# A nanobody against a succinate dehydrogenase flavin-adding protein

The starting design was a nanobody that sat across a helical face and an adjoining loop of its target, a succinate dehydrogenase flavin-adding protein (antitoxin of CptAB) from a hydrothermal vent metagenome. All structures and outcomes here came from computer prediction, and real binding may differ.

Target sequence: MSDETSTSTLTGNTFENWRRKSLFLAKRGNLESELLLAKYLETLEEISVEKSKIFRAFLSENDQNLFRWLMTFDPKMPREAVRPPDKYTQLIQEIRENYLK

Starting nanobody: QVQLVETGGGSVQAGDSLTLSCAASERISRLWSVGWYRQVPGKEREPVAALMPGLGITNYADSVEGRFTISRDNAKNTMYLRMSSLKPEDTAVYYCAALVLLRGGALILYWGQGTQVTVSS

Predicted starting complex, target first:
Amino acid sequence: MSDETSTSTLTGNTFENWRRKSLFLAKRGNLESELLLAKYLETLEEISVEKSKIFRAFLSENDQNLFRWLMTFDPKMPREAVRPPDKYTQLIQEIRENYLK
Amino acid sequence: QVQLVETGGGSVQAGDSLTLSCAASERISRLWSVGWYRQVPGKEREPVAALMPGLGITNYADSVEGRFTISRDNAKNTMYLRMSSLKPEDTAVYYCAALVLLRGGALILYWGQGTQVTVSS
């Protein structure tokens, strides 16, 4: 693992500052979403600048949307009505997969 | 593929208690979430209770909160729904359900066969 940074990837102290602020911003009224986001952030060692911007945009979404997109516990089944914006699809897959690690 | 088998349904009087069981073919701790739904004929299935095993978080529908408790026995790969203070409006077919996370991040929902709960006044 490396603390050194490149212009396209946050590492070292720059990454740690970004992660700490992201953990603060991930605090939600919905505990499930908060814990998934925190677990994801805790296992990261670096992040690309591009993905860091997508992650911050995701954190700016309201709690109802985050919960619906992450959890898919809808009485009408996980259906198209809870489909996330395309820009978040890969991020959501990564958050979910990280939960099982 | 997860298989789910419900037991414990039956007919009871209002105010009684009843415990449903759901045996799973996978370890409960490996599932994204597990829970109970119920369905009255002619209506859509509705959530009753859910548990995220990895986070230890439970959730309940407003209509059953304080009366129903979801729990699990990891050694038996079984989850439970303890229903107390039953009301006639709790009459429904109760389904055990599980969300399984597949490689690539997809969540797939599996259902049991259902068990009838009937509450007479």

Residues are numbered sequentially along each chain, without an antibody numbering scheme. The nanobody's CDR2 lay against the target's Glu32, Leu35, Met71 and Tyr99, while Trp32 of CDR1 reached the target's Leu36, Arg96 and Tyr99. CDR3 ran past the target's Arg96, Glu97 and Leu100, and framework residues met the target loop at Phe73, Pro75 and Lys76.

Each new design made changes to the nanobody and was compared with the baseline, the best design up to that point.

## CDR2 and the CDR3 loop

I57Y+G104S gave a predicted loss. The binder's Ile57 had rested against the target's Glu32 and Leu35, and the backbone of Gly104 had hydrogen-bonded to the target's Glu97. The variant could not be placed reliably on the target, so its new contacts were unknown and neither change could be singled out.

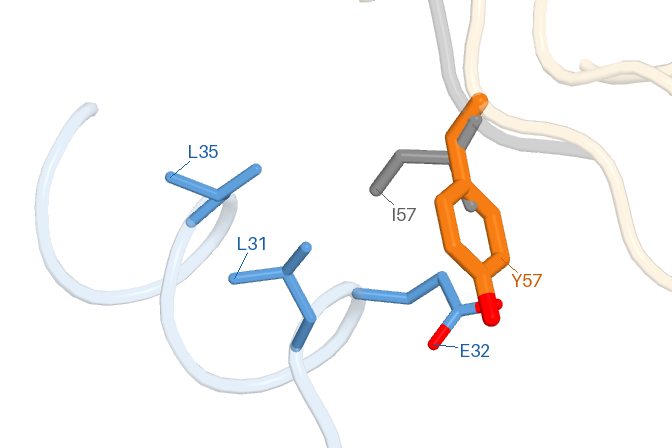
I57Y near the target's Leu31, Glu32 and Leu35, overlaid on the earlier pose, with the old side chain gray, the new one orange and target residues blue. Here and below, any dashes link polar atoms that lie close in one sampled model; the discussion ignores those that don't recur across predictions.

With G54L+G105N, the modelled interface deteriorated. Both binder glycines had made backbone hydrogen bonds, Gly54 to the target's Tyr99 and Gly105 to its Arg96 and Glu97. No dependable binding mode emerged, leaving open which of the added side chains was responsible.

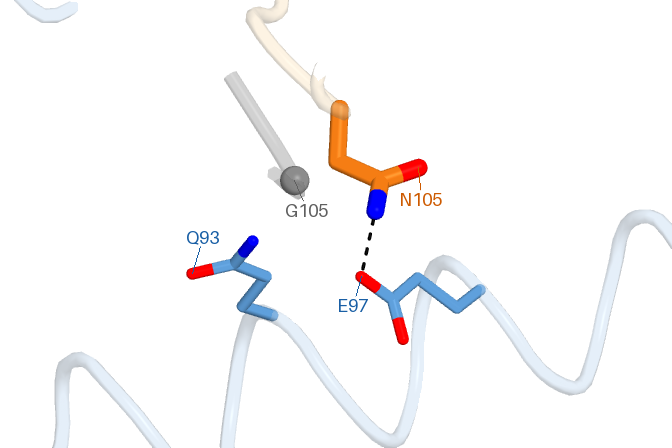
G105N beside the target's Gln93 and Glu97.

L99A+L107R also produced a predicted loss. These CDR3 leucines had touched the target's Phe73 and Arg96, respectively. Alanine offers an aromatic ring less surface, and a new arginine could repel Arg96, but the variant's position was too uncertain to confirm either idea. The starting design remained the baseline.

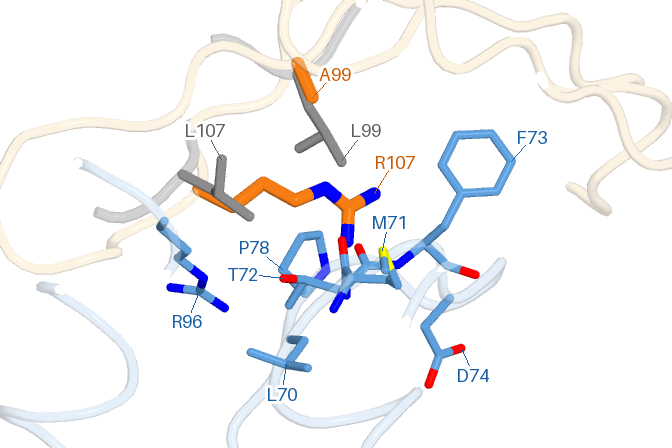
L99A and L107R overlaid on the earlier pose, near the target's Thr72, Phe73 and Arg96.

## Around the target's Met71 and Phe73

S33T+M52Y brought a predicted gain. The binder's Ser33 had only grazed the target's Phe73, whereas threonine, with its extra methyl group, settled against it. Met52 had contacted the target's Met71; tyrosine kept that contact, reached Phe67 and hydrogen-bonded to the backbone of Phe73. A ring with a polar tip plausibly suited this spot, where nonpolar side chains lay beside an available backbone group.

The binder's Trp32 also shifted, leaving the target's Tyr99 for Leu100 and bonding to the backbone of Leu70. Binder Leu55 lost its bond to Tyr99 but picked up contact with the target's Glu32. The credit belonged to the pair of changes, and both entered the baseline.

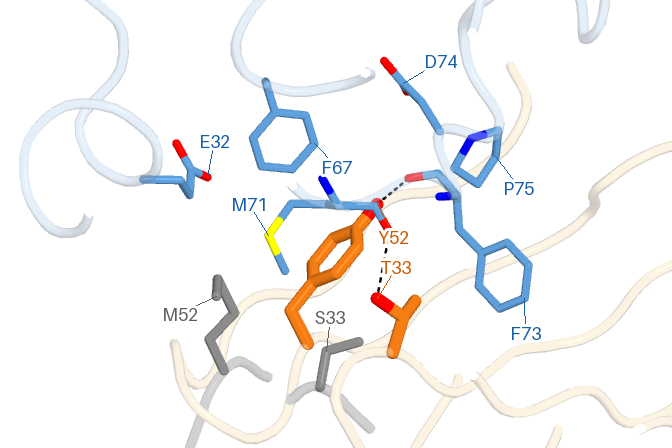
S33T and M52Y with the target's Phe67, Met71 and Phe73.

T33Y+G105H caused a large predicted loss. In this baseline, the binder's Thr33 lay against the target's Phe73, and Gly105 bonded through its backbone to the target's Arg96. Rings at these compact sites may have crowded the interface, although no trustworthy complex was obtained to show it.

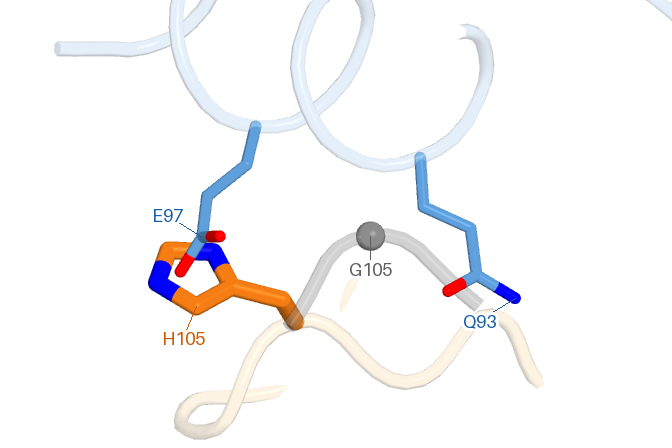
G105H overlaid on the earlier pose, beside the target's Gln93 and Glu97.

The modelled interface deteriorated sharply with Y52R+N59Y, which could not be docked with any certainty. The design gave up the binder tyrosine that spanned the target's Phe67, Met71 and Phe73 backbone, and enlarged Asn59 next to the target's Pro75. A charged arginine seemed a poor match for that largely nonpolar patch, though its effect was not isolated.

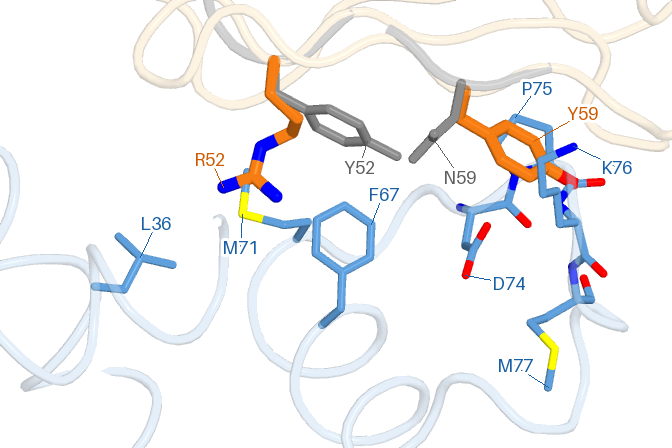
Y52R and N59Y overlaid on the earlier pose, near the target's Phe67, Met71, Pro75 and Lys76.

For T33Y+G104K, the result was another large predicted loss. Tyrosine again replaced the binder's threonine beside the target's Phe73, this time with lysine replacing the glycine bonded to the target's Glu97. The prospect of pairing opposite charges was not enough to yield a credible pose.

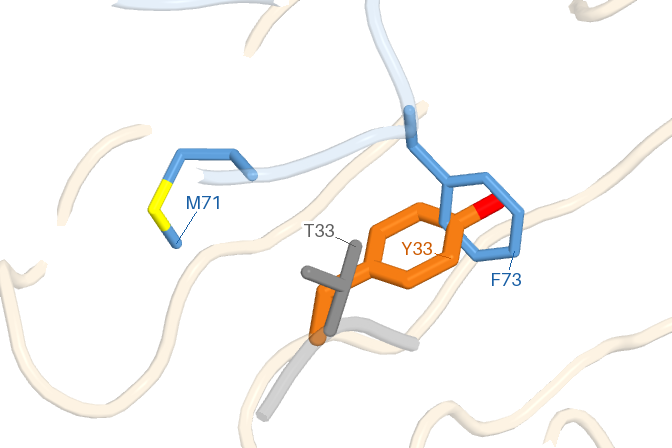
T33Y overlaid on the earlier pose, next to the target's Met71 and Phe73.

## The CDR2 and CDR3 turns

L55P+G105P led to a steep predicted loss, with no well-defined complex. The binder's Leu55 had covered the target's Glu32, Leu35, Met71 and Tyr99, while Gly105 bonded to its Arg96. Proline restricts the backbone and has no amide hydrogen to donate, so either loop may have been distorted.

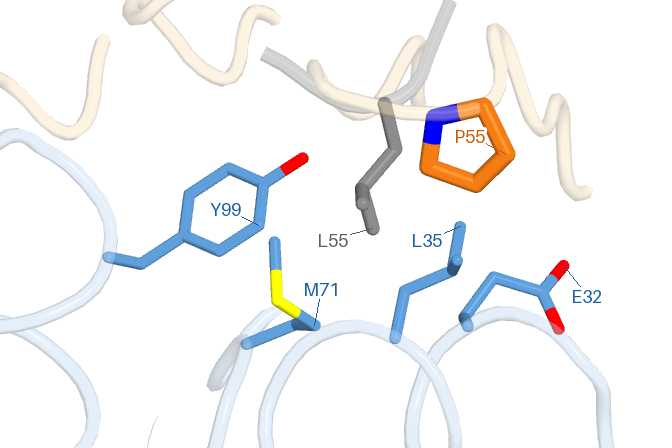
L55P overlaid on the earlier pose, among the target's Glu32, Leu35, Met71 and Tyr99.

A97I+G104T likewise made the modelled interface much worse. The binder's Ala97 had been at the margin of the target's Phe73, and Gly104 had bonded to the target's Glu97. Both replacements branch close to the backbone and might have been hard to accommodate, but the placement was too doubtful to tell.

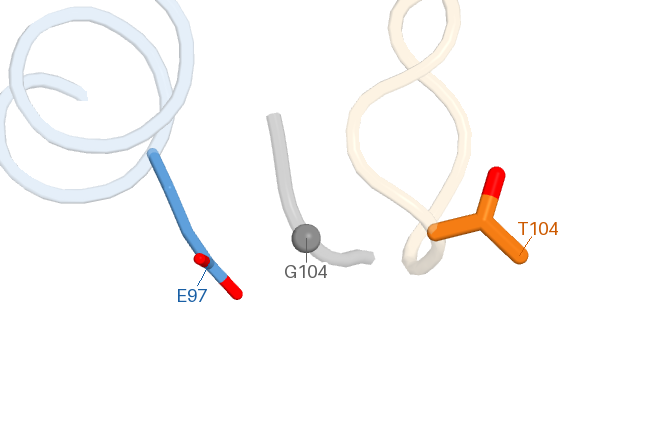
G104T overlaid on the earlier pose, beside the target's Glu97.

A large predicted loss followed L55T+G104Y. Threonine shortened the binder side chain facing the target's Leu35, Met71 and Tyr99, while tyrosine added bulk at the backbone contact with the target's Glu97. The variant found no convincing position, so the two effects could not be separated.

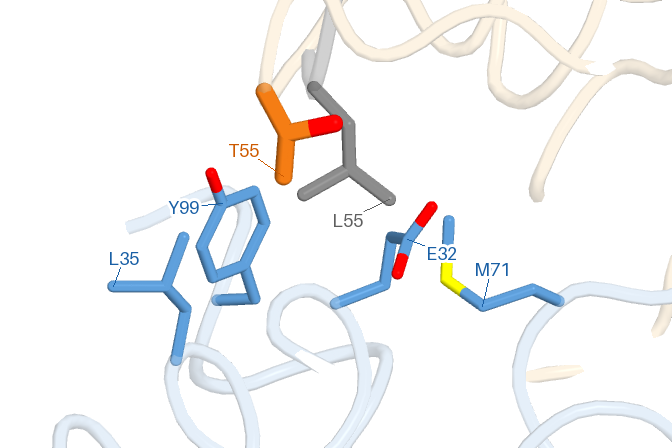
L55T with the target's Glu32, Leu35, Met71 and Tyr99.

With G104N+L107Q, the modelled interface again deteriorated greatly, and its geometry was unresolved. Polar amides replaced the binder glycine bonded to the target's Glu97 and the leucine lying along its Arg96. Small, charged, branched and aromatic replacements of Gly104 had now all accompanied losses. This suggested that the turn needed glycine's backbone freedom, though a second change was always present.

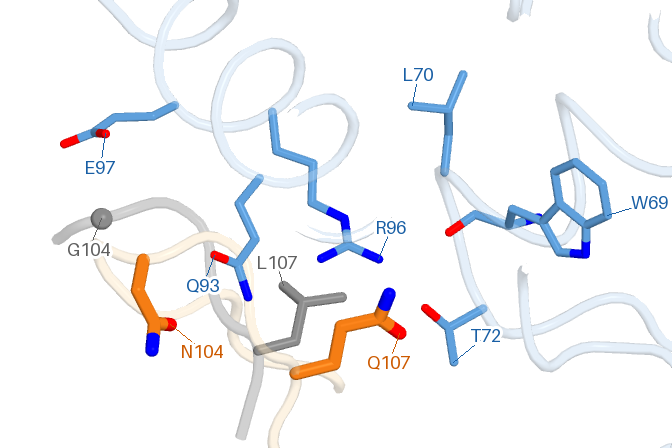
G104N and L107Q overlaid on the earlier pose, near the target's Thr72, Arg96 and Glu97.

G54L+L55S gave a predicted gain. The binder's Gly54 had by now only brushed the target's Tyr99, but leucine there reached Glu32, Leu36 and Tyr99. Serine at binder position 55 gave up the old leucine's contacts with the target's Leu35, Met71 and Tyr99, instead touching Leu31 and Glu32 and hydrogen-bonding to the latter. In effect, the nonpolar side chain moved one position along, and a hydroxyl met the acid.

Elsewhere, binder Tyr52 gained contact with the target's Glu32, and Leu107 with its Thr72. The binder's Trp32, Ile57 and Leu99 let go of the target's Leu100, Glu32 and Thr72, respectively. Both changes joined the baseline. G54L had earlier been part of a loss, so its partner change or the surrounding sequence probably mattered.

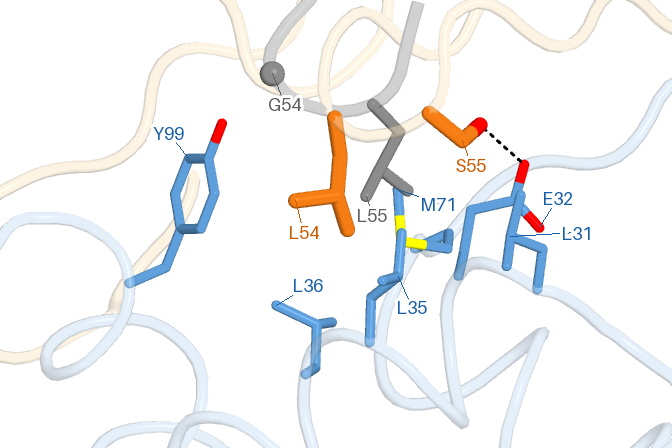
G54L and L55S among the target's Leu31, Glu32, Leu35, Leu36 and Tyr99.

## The nonpolar face and its neighbours

W32Y+L99F resulted in a large predicted loss. Like the tryptophan before it, the binder's Tyr32 bonded to the target's Leu70 backbone and touched Met71, Arg96 and Tyr99, but it did not reach Leu36. Binder Phe99 kept the leucine's contact with the target's Phe73, and Leu54 added one with the target's Leu35. The smaller ring at position 32 may have filled its site less well, but these modest differences did not explain so large a drop.

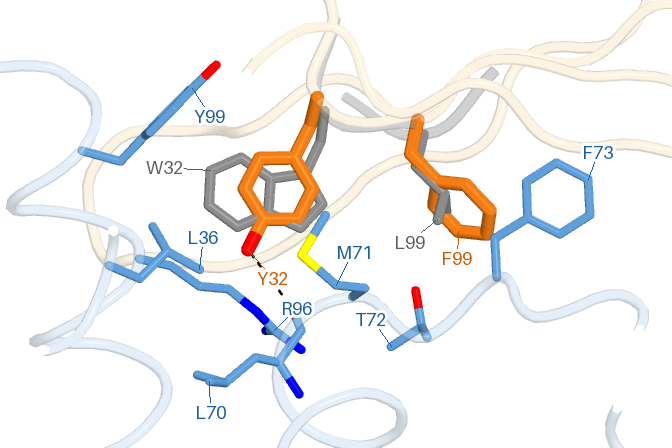
W32Y and L99F with the target's Leu36, Leu70, Met71, Phe73, Arg96 and Tyr99.

Under S55F+L99K, the modelled interface deteriorated. The binder's Phe55 spread over the target's Glu32, Leu35, Leu36, Met71 and Tyr99, but lost serine's hydrogen bond to Glu32 and its contact with Leu31. Binder Leu54 came away from the target's Glu32 and Leu36; Tyr52 also left that glutamate, while Ile57 returned to it. Binder Lys99 stayed against the target's Phe73 and added a hydrogen bond to Thr72. The phenylalanine seemed to compete with Leu54 for the same surface, and partly burying a lysine may also have cost something.

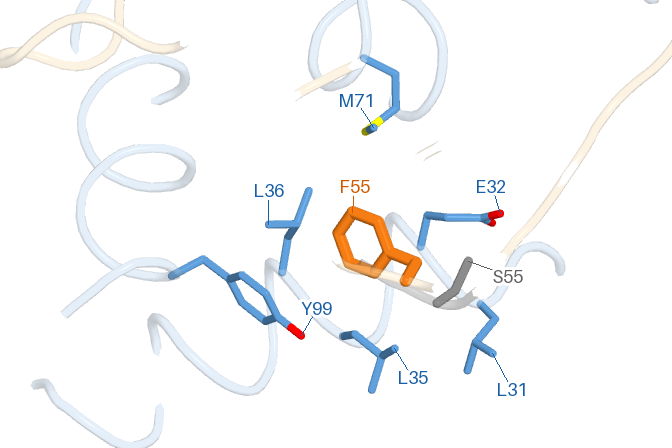
S55F among the target's Leu31, Glu32, Leu35, Leu36, Met71 and Tyr99.

## CDR1 and the target's last helix

V34Y+G105R produced a heavy predicted loss and no reliable pose. The binder's Val34 had scarcely met the target's Phe73, so a tyrosine there may have disturbed the nanobody's own packing. Arginine at binder position 105 also placed a long, positive side chain at the backbone contact with the target's Arg96.

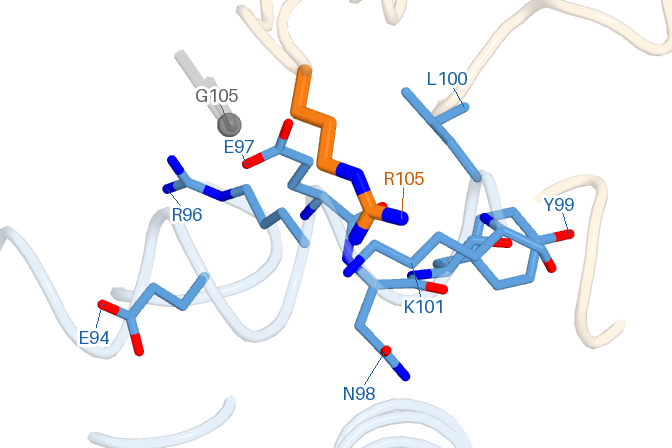
G105R overlaid on the earlier pose, near the target's Arg96, Glu97 and Leu100.

The modelled interface also deteriorated markedly with T33V+G105E, and the nanobody's position remained unsettled. Valine preserved the shape of the binder's threonine against the target's Phe73 but removed its hydroxyl. Glutamate at binder position 105 might have complemented the target's Arg96, yet both charges had now accompanied losses there. A need for glycine itself fitted the pattern better than a charge preference.

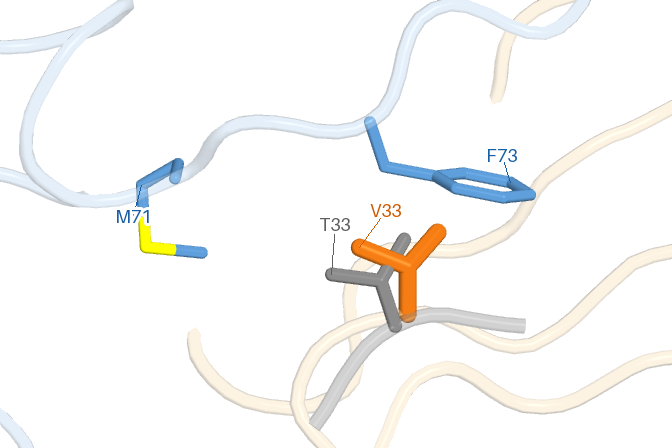
T33V next to the target's Met71 and Phe73.

T33W+L101E was a large predicted loss, again without a believable arrangement of the two proteins. Tryptophan greatly enlarged the binder residue against the target's Phe73. Glutamate replaced a leucine that had rested on the target's Arg96 and Leu100, and any attraction to the arginine may have been outweighed by crowding or lost nonpolar contact.

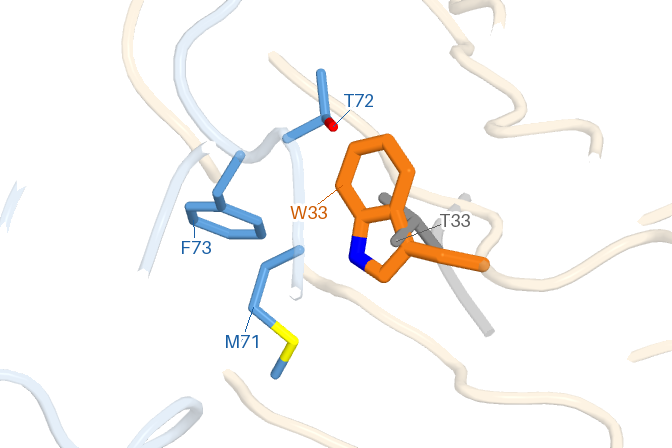
T33W beside the target's Met71, Thr72 and Phe73.

## CDR2 and the target's Glu32

Y52W+L54P made the modelled interface far worse. The binder's Trp52 touched the target's Phe67, Met71 and Phe73, but lost tyrosine's backbone hydrogen bond and its contact with Glu32. Binder Pro54 retained only the target's Tyr99, giving up Glu32 and Leu36. Binder Ser55 and Ile57 both left the target's Leu31, with Ile57 moving to Glu32. The missing hydroxyl and the shorter reach of proline probably both contributed.

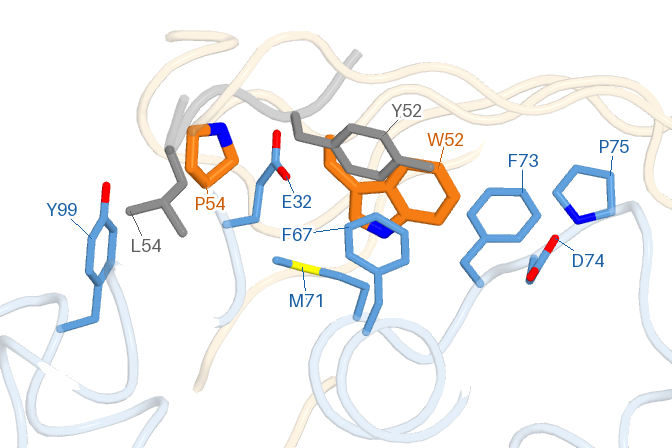
Y52W and L54P with the target's Glu32, Phe67, Met71, Phe73 and Tyr99.

R30N+I57N delivered a large predicted gain. Binder position 30 made no consistent target contact before or after. At position 57, isoleucine had leaned on the target's Leu31, whereas asparagine hydrogen-bonded to Glu32, joining binder Ser55 at that carboxylate. The binder's Leu99 lost contact with the target's Phe73. The new bond was the most visible explanation, although an indirect effect of R30N could not be excluded. Both changes were kept.

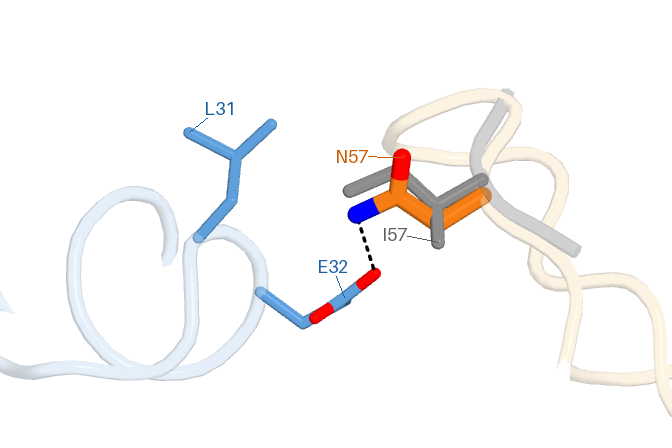
I57N beside the target's Leu31 and Glu32.

## What the predictions favored at this site

The best design carried R30N+S33T+M52Y+G54L+L55S+I57N. Its interface was predicted with confidence and was greatly improved over the start.

Final nanobody: QVQLVETGGGSVQAGDSLTLSCAASERISNLWTVGWYRQVPGKEREPVAALYPLSGNTNYADSVEGRFTISRDNAKNTMYLRMSSLKPEDTAVYYCAALVLLRGGALILYWGQGTQVTVSS

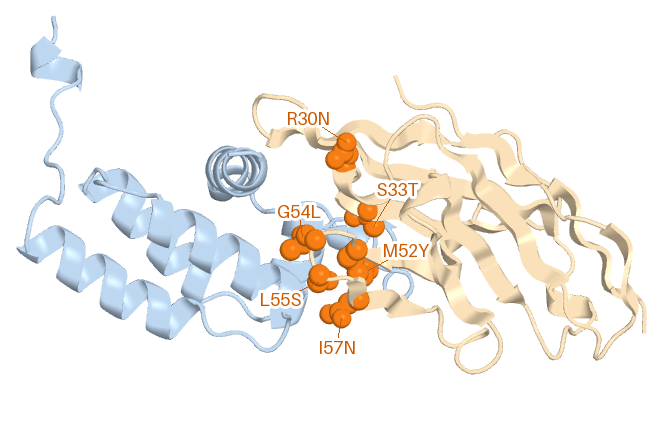
The whole final complex, with the target pale blue, the binder pale orange and side chains that differ from the start as orange spheres.

Changes always came in pairs, so preferences at single positions remained inferences. On the target's nonpolar face, around Leu35, Leu36, Met71 and Tyr99, the predictions favored the binder's Trp32 and Leu54. Beside these, they favored small hydrogen-bond donors, binder Ser55 and Asn57, facing the target's Glu32.

The target loop was best served by side chains that combined packing with a hydroxyl. Binder Tyr52 covered the target's Phe67 and Met71 while bonding to the Phe73 backbone, and Thr33 touched Phe73 while bonding to the Met71 backbone. Binder Tyr37, Pro47 and Ala50 enclosed the target's Phe73 and Pro75. Further out, binder Asn59 bonded to the target's Asp74, and Asp62 and Glu65 formed salt bridges with its Lys76.

Along the target's Arg96, Glu97 and Leu100, the predictions favored leucines at binder positions 101 and 107, with glycines at 104 and 105 making backbone hydrogen bonds. They argued against replacing those glycines, putting large rings at binder position 33, introducing proline into the contacting turns, or trading Trp32 and Tyr52 for other aromatics.